A glutamate, set between an arginine and a tyrosine on one strand, marks the site examined here on the plastocyanin-like domain of the non-catalytic subunit of pseutarin-C, a venom prothrombin activator from Pseudonaja textilis. All structures and binding effects were computed rather than measured, and may be mistaken.

Target sequence: SQKFFNREYVLMFSVFDESKNWYRKPSLQYTINGFANGTLPDVQACAYDHISWHLIGMSSSPEIFSVHFNGQTLEQNHYKVSTINLVGGASVTADMSVSRTGKWLISSLVAKHLQAGMYGYLNIK

Starting nanobody sequence: QLQLVESGGGLVQAGGSMRLSCAASRNIPLLLMGWHRQAPGKQRELVAKIVFRFPNYADSVKGRFTISRDNTKNTVYLQMNSLKVEDTAVYYCAAGGYFGSWEYWGQGTQVTVSS

A model of the two together, with the target as the first chain:
């Protein structure tokens, strides 16, 4: 069906191995759009925006990202959902009709992702 | 300041082909890039977009146009085949910011399809 969207946003959830240099200790970097350690700038929106979210998983190893928009409901294939599961190499589109103002967490429900700082906030004014 | 520079427009006969290119002035990751067009007296419309490596097309151009990108240079291409007079428009390269939405726009390149 046709939908009106006044915003199209992209979030790429990534696992990146920083050990590519010749002898560095192996370490995994968990990012959203290249931002690590909780440094993702706030995503801005207005109440009553309609957002098309393009959600991308990227990893060099098997990984599942359990994407969650706190306080908001997503629509995928005409179902209302609270969580979108991404595998590495996949792209998913999910729709959001924004109705509640506030600053809401965007994260993965997989504990190691959140603990590694792979999160950010949707700031709705 | 990110700038987008289009090239490759011009005059072409109906049934012909043309390739548009768009280069970003900085080598930064751009997850959303694409092409919009505006014919005289009409609203600007999306032609094709590429989200990371996943293309999407307006119904009016499916099968005739192909979007692709060179990830090493933040360059996006639009290959236009089987051109029709109704494809005549100014074609704008566009890119999303950190989170998408079409925040960056080129100045446009004219494509004219003659019969």
């Amino acid at each position: 069906s046709q939908k009106f969207f006044n915003r199209e946003y992209v979030l790429m959830f990534s696992v990146f191995d920083e050990s590519k240099n010749w002898y560095r200790k192996p370490s995994l970097q968990y990012t959203i759009n290249g931002f690590a350690n909780g440094t993702l700038p706030d995503v801005q929106a207005c109440a009553y925006d309609h957002i098309s979210w393009h959600l991308i998983g990227m990893s060099s190893s098997p990984e599942i990202f359990s994407v969650h928009f706190n306080g908001q409901t997503l629509e995928q294939n005409h179902y209302k959902v609270s969580t979108i599961n991404l595998v590495g190499g996949a792209s998913v589109t999910a729709d959001m009709s924004v109705s509640r103002t506030g600053k809401w967490l965007i994260s993965s429900l997989v504990a190691k992702h959140l603990q590694a700082g792979m999160y950010g906030y949707l700031n709705i004014k | 300041q990110l700038q987008l520079v289009e090239s490759g427009g011009g005059l072409v006969q109906a049934g012909g082909s043309m390739r548009l290119s768009c280069a970003a002035s900085r080598n930064i990751p751009l997850l959303l890039m694409g092409w919009h067009r505006q014919a005289p007296g009409k609203q600007r419309e999306l032609v094709a977009k590429i989200v990371f490596r996943f293309p999407n097309y307006a119904d009016s151009v499916k099968g005739r146009f192909t979007i692709s990108r060179d990830n090493t240079k933040n360059t996006v291409y639009l290959q236009m085949n089987s051109l029709k007079v109704e494809d005549t428009a100014v074609y704008y390269c566009a890119a999303g910011g950190y989170f998408g939405s079409w925040e960056y726009w080129g100045q446009g390149t004219q494509v004219t399809v003659s019969s």

Residues were numbered sequentially along each chain, not by an antibody scheme. Every edit was made in the nanobody, and each candidate was compared with the parent sequence, the best design up to that point.

## Candidate 1

F99D put an acid in CDR3 of the starting design, which had no reliable pose and so no assignable contacts. In this variant, predicted binding was as poor as in the parent sequence. The pose stayed uncertain, and the edit was dropped.

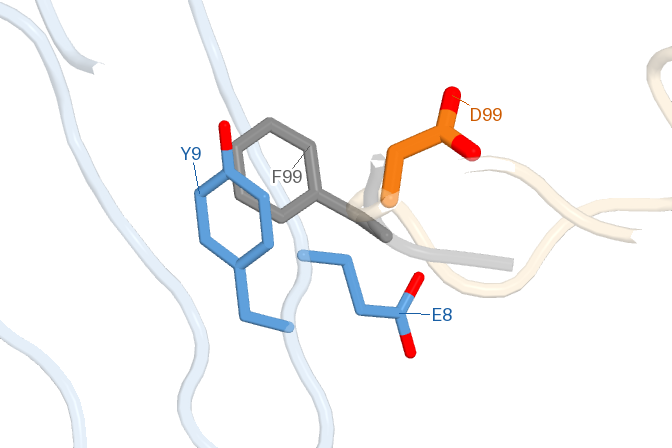
F99D near target E8 and Y9, with the old binder overlaid on the new pose, the old side chain gray, the new one orange and target residues blue. Dashes in these pictures mark polar contacts in a single prediction; the text goes by what most predictions agree on, which may be fewer bonds.

## Candidate 2

P29L+L31E+F52Y+Y98R altered all three CDRs, at positions with no known partners. The computed binding showed no change. No dependable pose emerged, and the starting design remained the parent sequence.

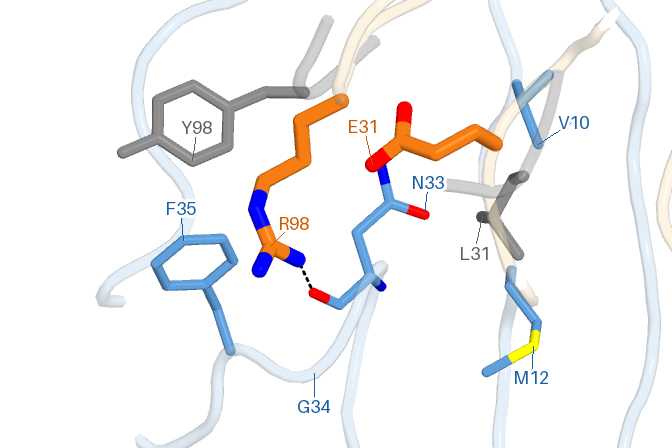
Y98R and L31E with target V10, M12, N33, G34 and F35.

## Candidate 3

F52Y added a hydroxyl to a CDR2 ring that had no defined contacts. Taken alone, it was expected to leave binding as poor as before. It did not settle the pose and was set aside.

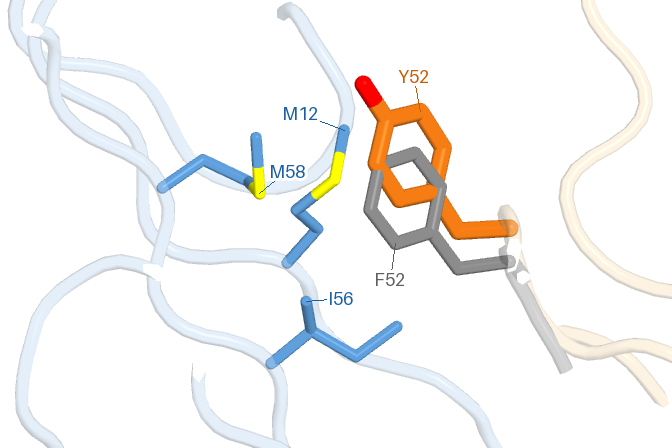
F52Y with target M12, I56 and M58.

## Candidate 4

L30F+F52Y+G96T+S101R enlarged four residues across the CDRs, none with an established partner. In this variant, predicted binding was far stronger, and it became the parent sequence.

A well-defined pose appeared. Binder F30 lay against target M12 and N33, and binder Y52 against target M58. In CDR3, T96 made no lasting contact, while R101 sat near the similarly charged target R7. Aromatic rings pair well with methionine, which may have anchored the pose, but no single edit could be credited, and F52Y alone had not sufficed.

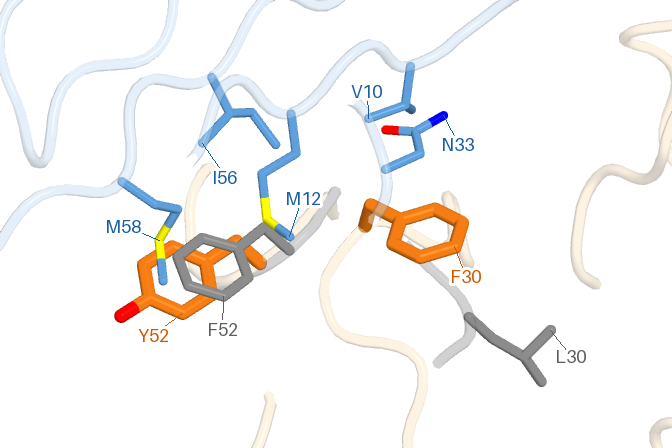
F52Y and L30F with target V10, M12, N33, I56 and M58.

## Candidate 5

L32V+K49Y+Y52V+R101E replaced two partners of target E8: binder L32, which rested against it, and K49, which formed a salt bridge. It also removed the ring on target M58 and reversed the charge near target R7. The computed change in binding was a large decrease, and the edits were discarded. The pose became unreliable, plausibly through loss of the salt bridge and packing, although the effects were not separable.

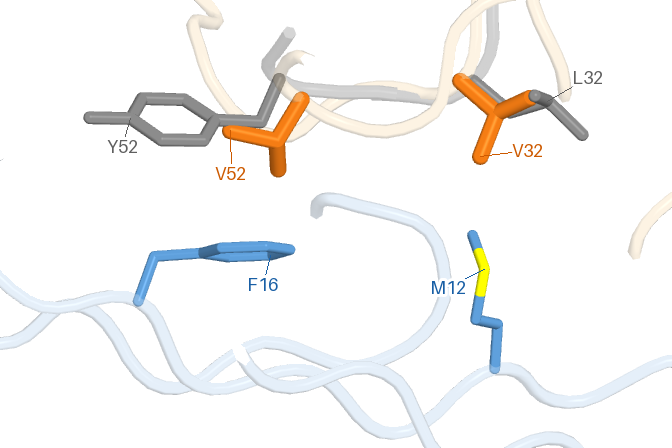
Y52V and L32V with target M12 and F16, the old binder overlaid on the new pose.

## Candidate 6

F30L+Y52F+Y98R+R101S restored three starting residues at positions facing target M12, N33, M58 and R7, and replaced the CDR3 tyrosine lying on target Q44. Together, the edits were expected to loosen binding greatly, and none was kept. No clear pose remained, suggesting that the retained binder T96 could not hold it in this background.

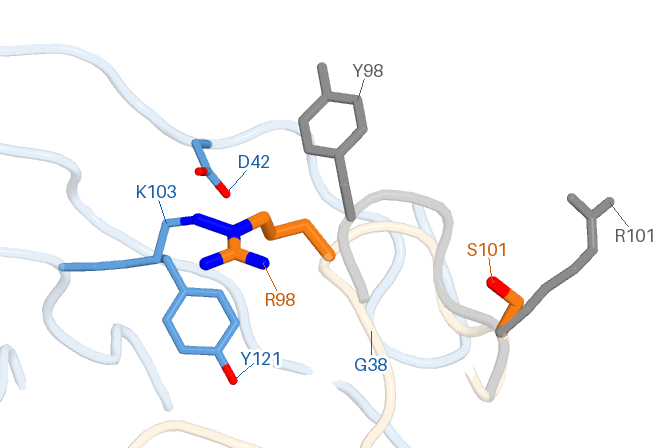
Y98R and R101S with target G38, D42, K103 and Y121, the old binder overlaid on the new pose.

## Candidate 7

V51Y enlarged a CDR2 residue nestled against target V10 and I56. In this variant, predicted binding was far weaker, so valine stayed. The model no longer placed the nanobody reliably, probably because tyrosine was too bulky for this close hydrophobic contact.

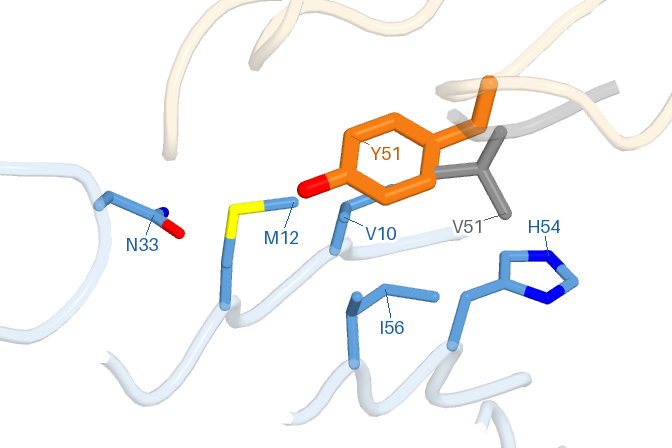
V51Y with target V10, M12, N33, H54 and I56.

## Candidate 8

F30I exchanged the CDR1 ring on target M12 and N33 for a branched aliphatic chain. Computed binding fell sharply, and the edit was rejected. The pose was lost with this one edit, suggesting that the patch needed a flat ring and that hydrophobicity alone was insufficient.

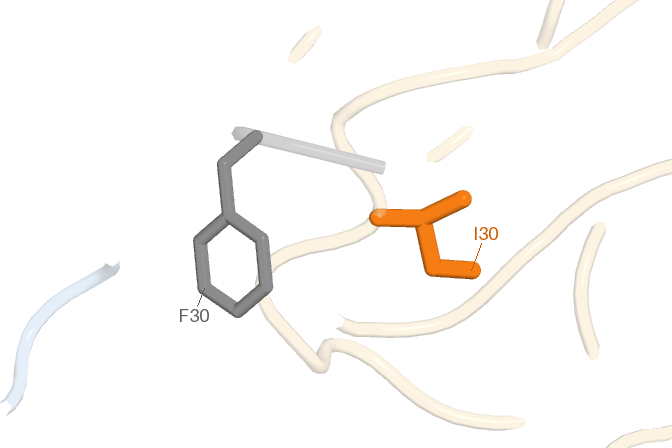
F30I, the old binder overlaid on the new pose, with no target residue near enough to draw.

## Candidate 9

F30H+F54M+Y98F+F99E changed four aromatics: binder F30 on target M12 and N33, binder F54 on target A90 and S91, and the CDR3 pair on target Q44. As a set, the edits were expected to weaken binding, and they were not adopted.

Binder H30 kept the same partners, consistent with a ring being useful there. Binder M54 met target H54 and S91, and binder E99 formed a salt bridge with target R7, but binder F98 only grazed target Y9. Lost packing on target Q44 may have contributed to the decline.

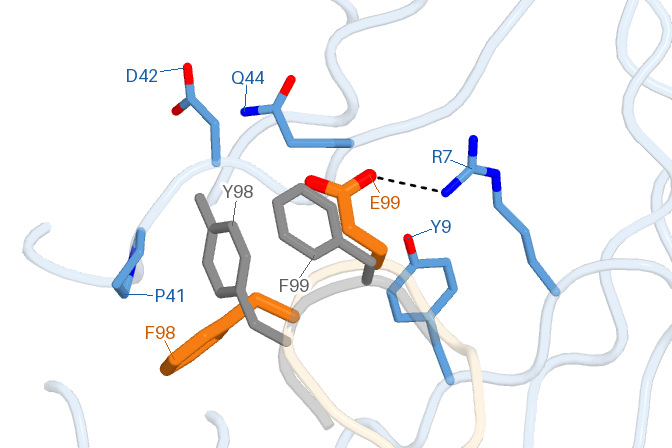
F99E and Y98F with target R7, Y9, P41, D42 and Q44.

## Candidate 10

F99Y modified a CDR3 residue whose ring lay on target Q44 and whose backbone hydrogen-bonded to target R7 and Y9. In this variant, predicted binding was about as strong as in the parent sequence, which was retained. Those contacts all persisted, and binder R53 gained a hydrogen bond to the backbone of target G89. The hydroxyl appeared tolerated but brought no clear benefit.

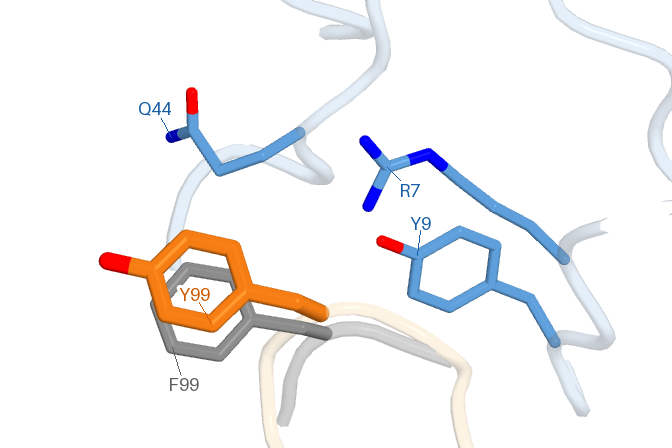
F99Y with target R7, Y9 and Q44.

## Candidate 11

F30L+L32I+T96G+R101S removed the ring on target M12 and N33, reshaped a partner of target E8, reverted a threonine lacking steady contacts, and removed the charge near target R7. The computed change in binding was a large decrease, and the parent sequence stood. No dependable pose was found. Loss of the ring might explain this, as with F30I, but the other edits could also have mattered.

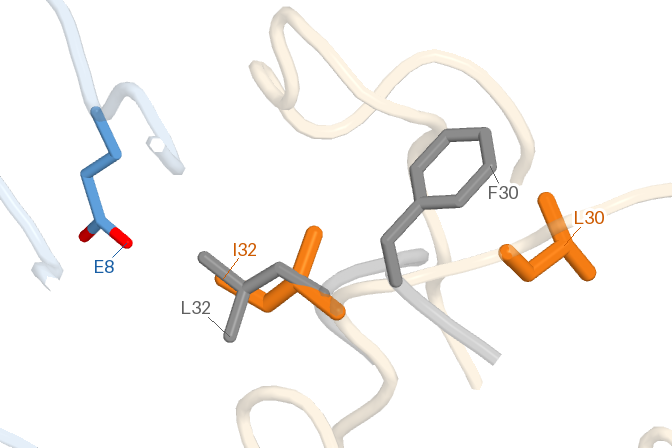
F30L and L32I with target E8, the old binder overlaid on the new pose.

## Candidate 12

F30N+K49V+F54Y+R101D altered the ring on target M12 and N33, the salt bridge to target E8, the ring on target A90 and S91, and the charge beside target R7. The combination was expected to bind far less tightly and was dropped. Its pose was too uncertain for contacts to show which edit was responsible.

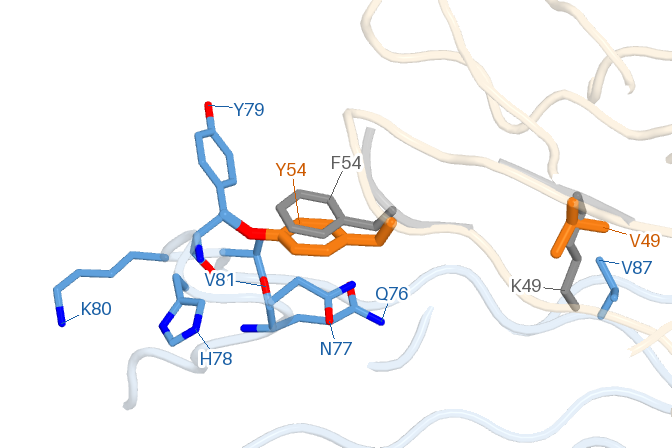
F54Y and K49V with target Q76 through V81 and V87, the old binder overlaid on the new pose.

## Candidate 13

F99E, now by itself, replaced the ring on target Q44 with an acid. In this variant, predicted binding was probably weaker, and phenylalanine stayed.

Binder E99 kept the backbone hydrogen bonds and formed a salt bridge with target R7. Binder P29, R53 and G100 gained contacts with target M12, G89 and Y9, respectively. However, neither binder Y98 nor E99 lay against target Q44, so aromatic packing there may have been worth more than the charge pair.

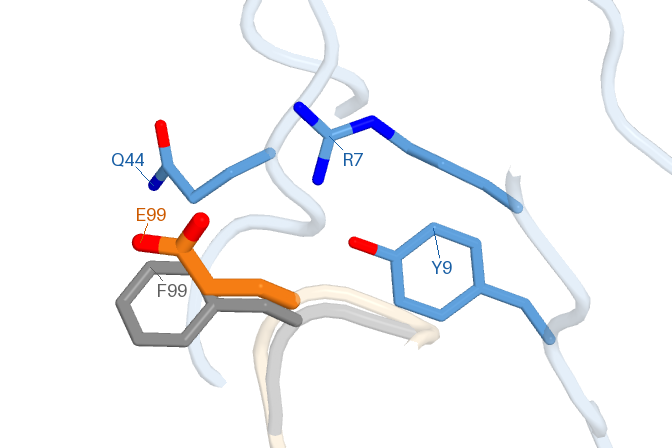
F99E with target R7, Y9 and Q44.

## Candidate 14

P29L replaced a CDR1 proline that only brushed target M12. The computed change in binding was a large increase, and this variant became the parent sequence. Leucine touched target M12 just as lightly, but neighbouring binder F30 now also reached target G34. The contacts hardly explained so large a gain; removing proline's backbone constraint may have let the loop seat better.

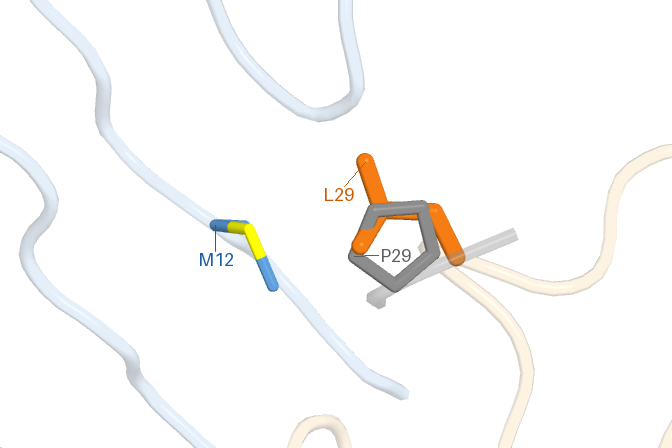
P29L with target M12.

## Candidate 15

R101S removed a CDR3 arginine that, in this parent sequence, hydrogen-bonded to the backbone of target N6 while lying near target R7. Taken alone, the edit was expected to weaken binding greatly, and arginine was kept.

Serine scarcely reached target N6. Binder Y98 lost hydrogen bonds to target Y9 and Q44, and binder F99 left target Q44, although binder F54 gained contact with target A90. Arginine's reach likely steadied CDR3 enough to outweigh any charge repulsion.

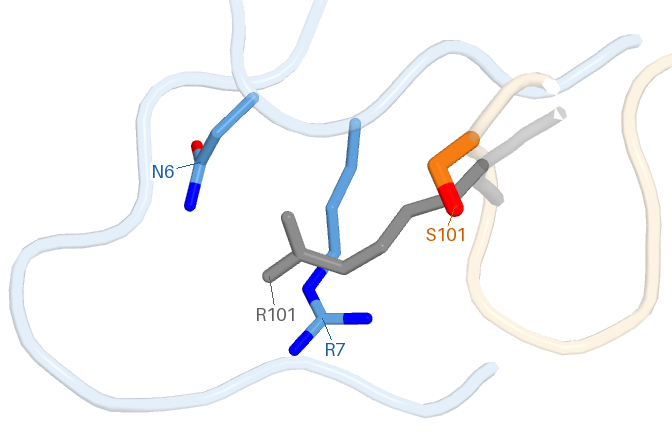
R101S with target N6 and R7.

## Candidate 16

F54M replaced the CDR2 ring then resting on target I56 and S91. In this variant, predicted binding was stronger than in the parent sequence, and the edit was carried forward. Methionine retained only the contact with target S91, so added contacts did not explain the gain. Its flexible chain may have fitted the strand surface more easily.

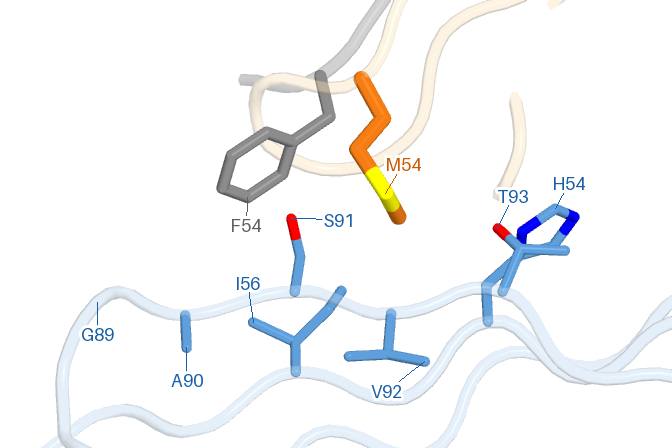
F54M with target H54, I56 and G89 through T93.

## The best design and what the predictions favored

The best design overall carried P29L+L30F+F52Y+F54M+G96T+S101R. It had a confidently modelled interface and was predicted to bind far better than the starting nanobody.

Final sequence: QLQLVESGGGLVQAGGSMRLSCAASRNILFLLMGWHRQAPGKQRELVAKIVYRMPNYADSVKGRFTISRDNTKNTVYLQMNSLKVEDTAVYYCAATGYFGRWEYWGQGTQVTVSS

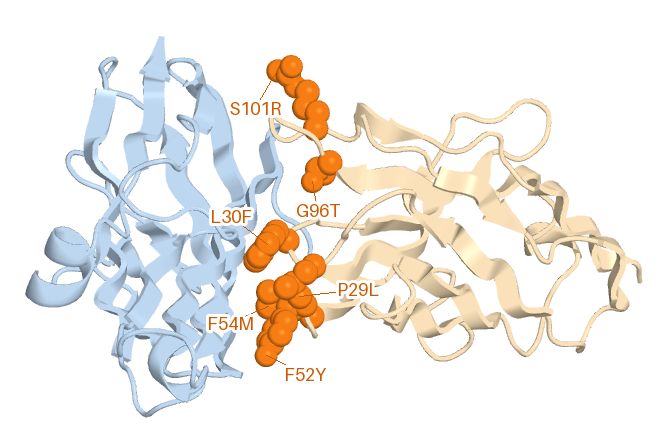
The whole final complex, with the target pale blue, the binder pale orange and side chains that differ from the start as orange spheres.

The predictions favored a binder that covered the hydrophobic patch around target M12. In CDR1, this meant an aromatic ring at position 30 against target M12, N33 and G34, preceded by leucine rather than proline. In CDR2, it meant a compact V51 against target V10 and H54, and a flexible M54 on target S91. The best design also placed binder Y52 across target M12, I56 and M58, and met target E8 with packing from binder L32 and a salt bridge from binder K49, although their individual contributions to this interface were not isolated.

In CDR3, the predictions favored backbone hydrogen bonds from binder positions 98 to 100 to target R7, E8 and Y9, aromatics at binder positions 98 and 99 against target Q44, and arginine at binder position 101. On the binder, they argued against a bulky ring at 51, a non-aromatic residue at 30, serine at 101 and, less firmly, an acid at 99, even though it could pair with target R7.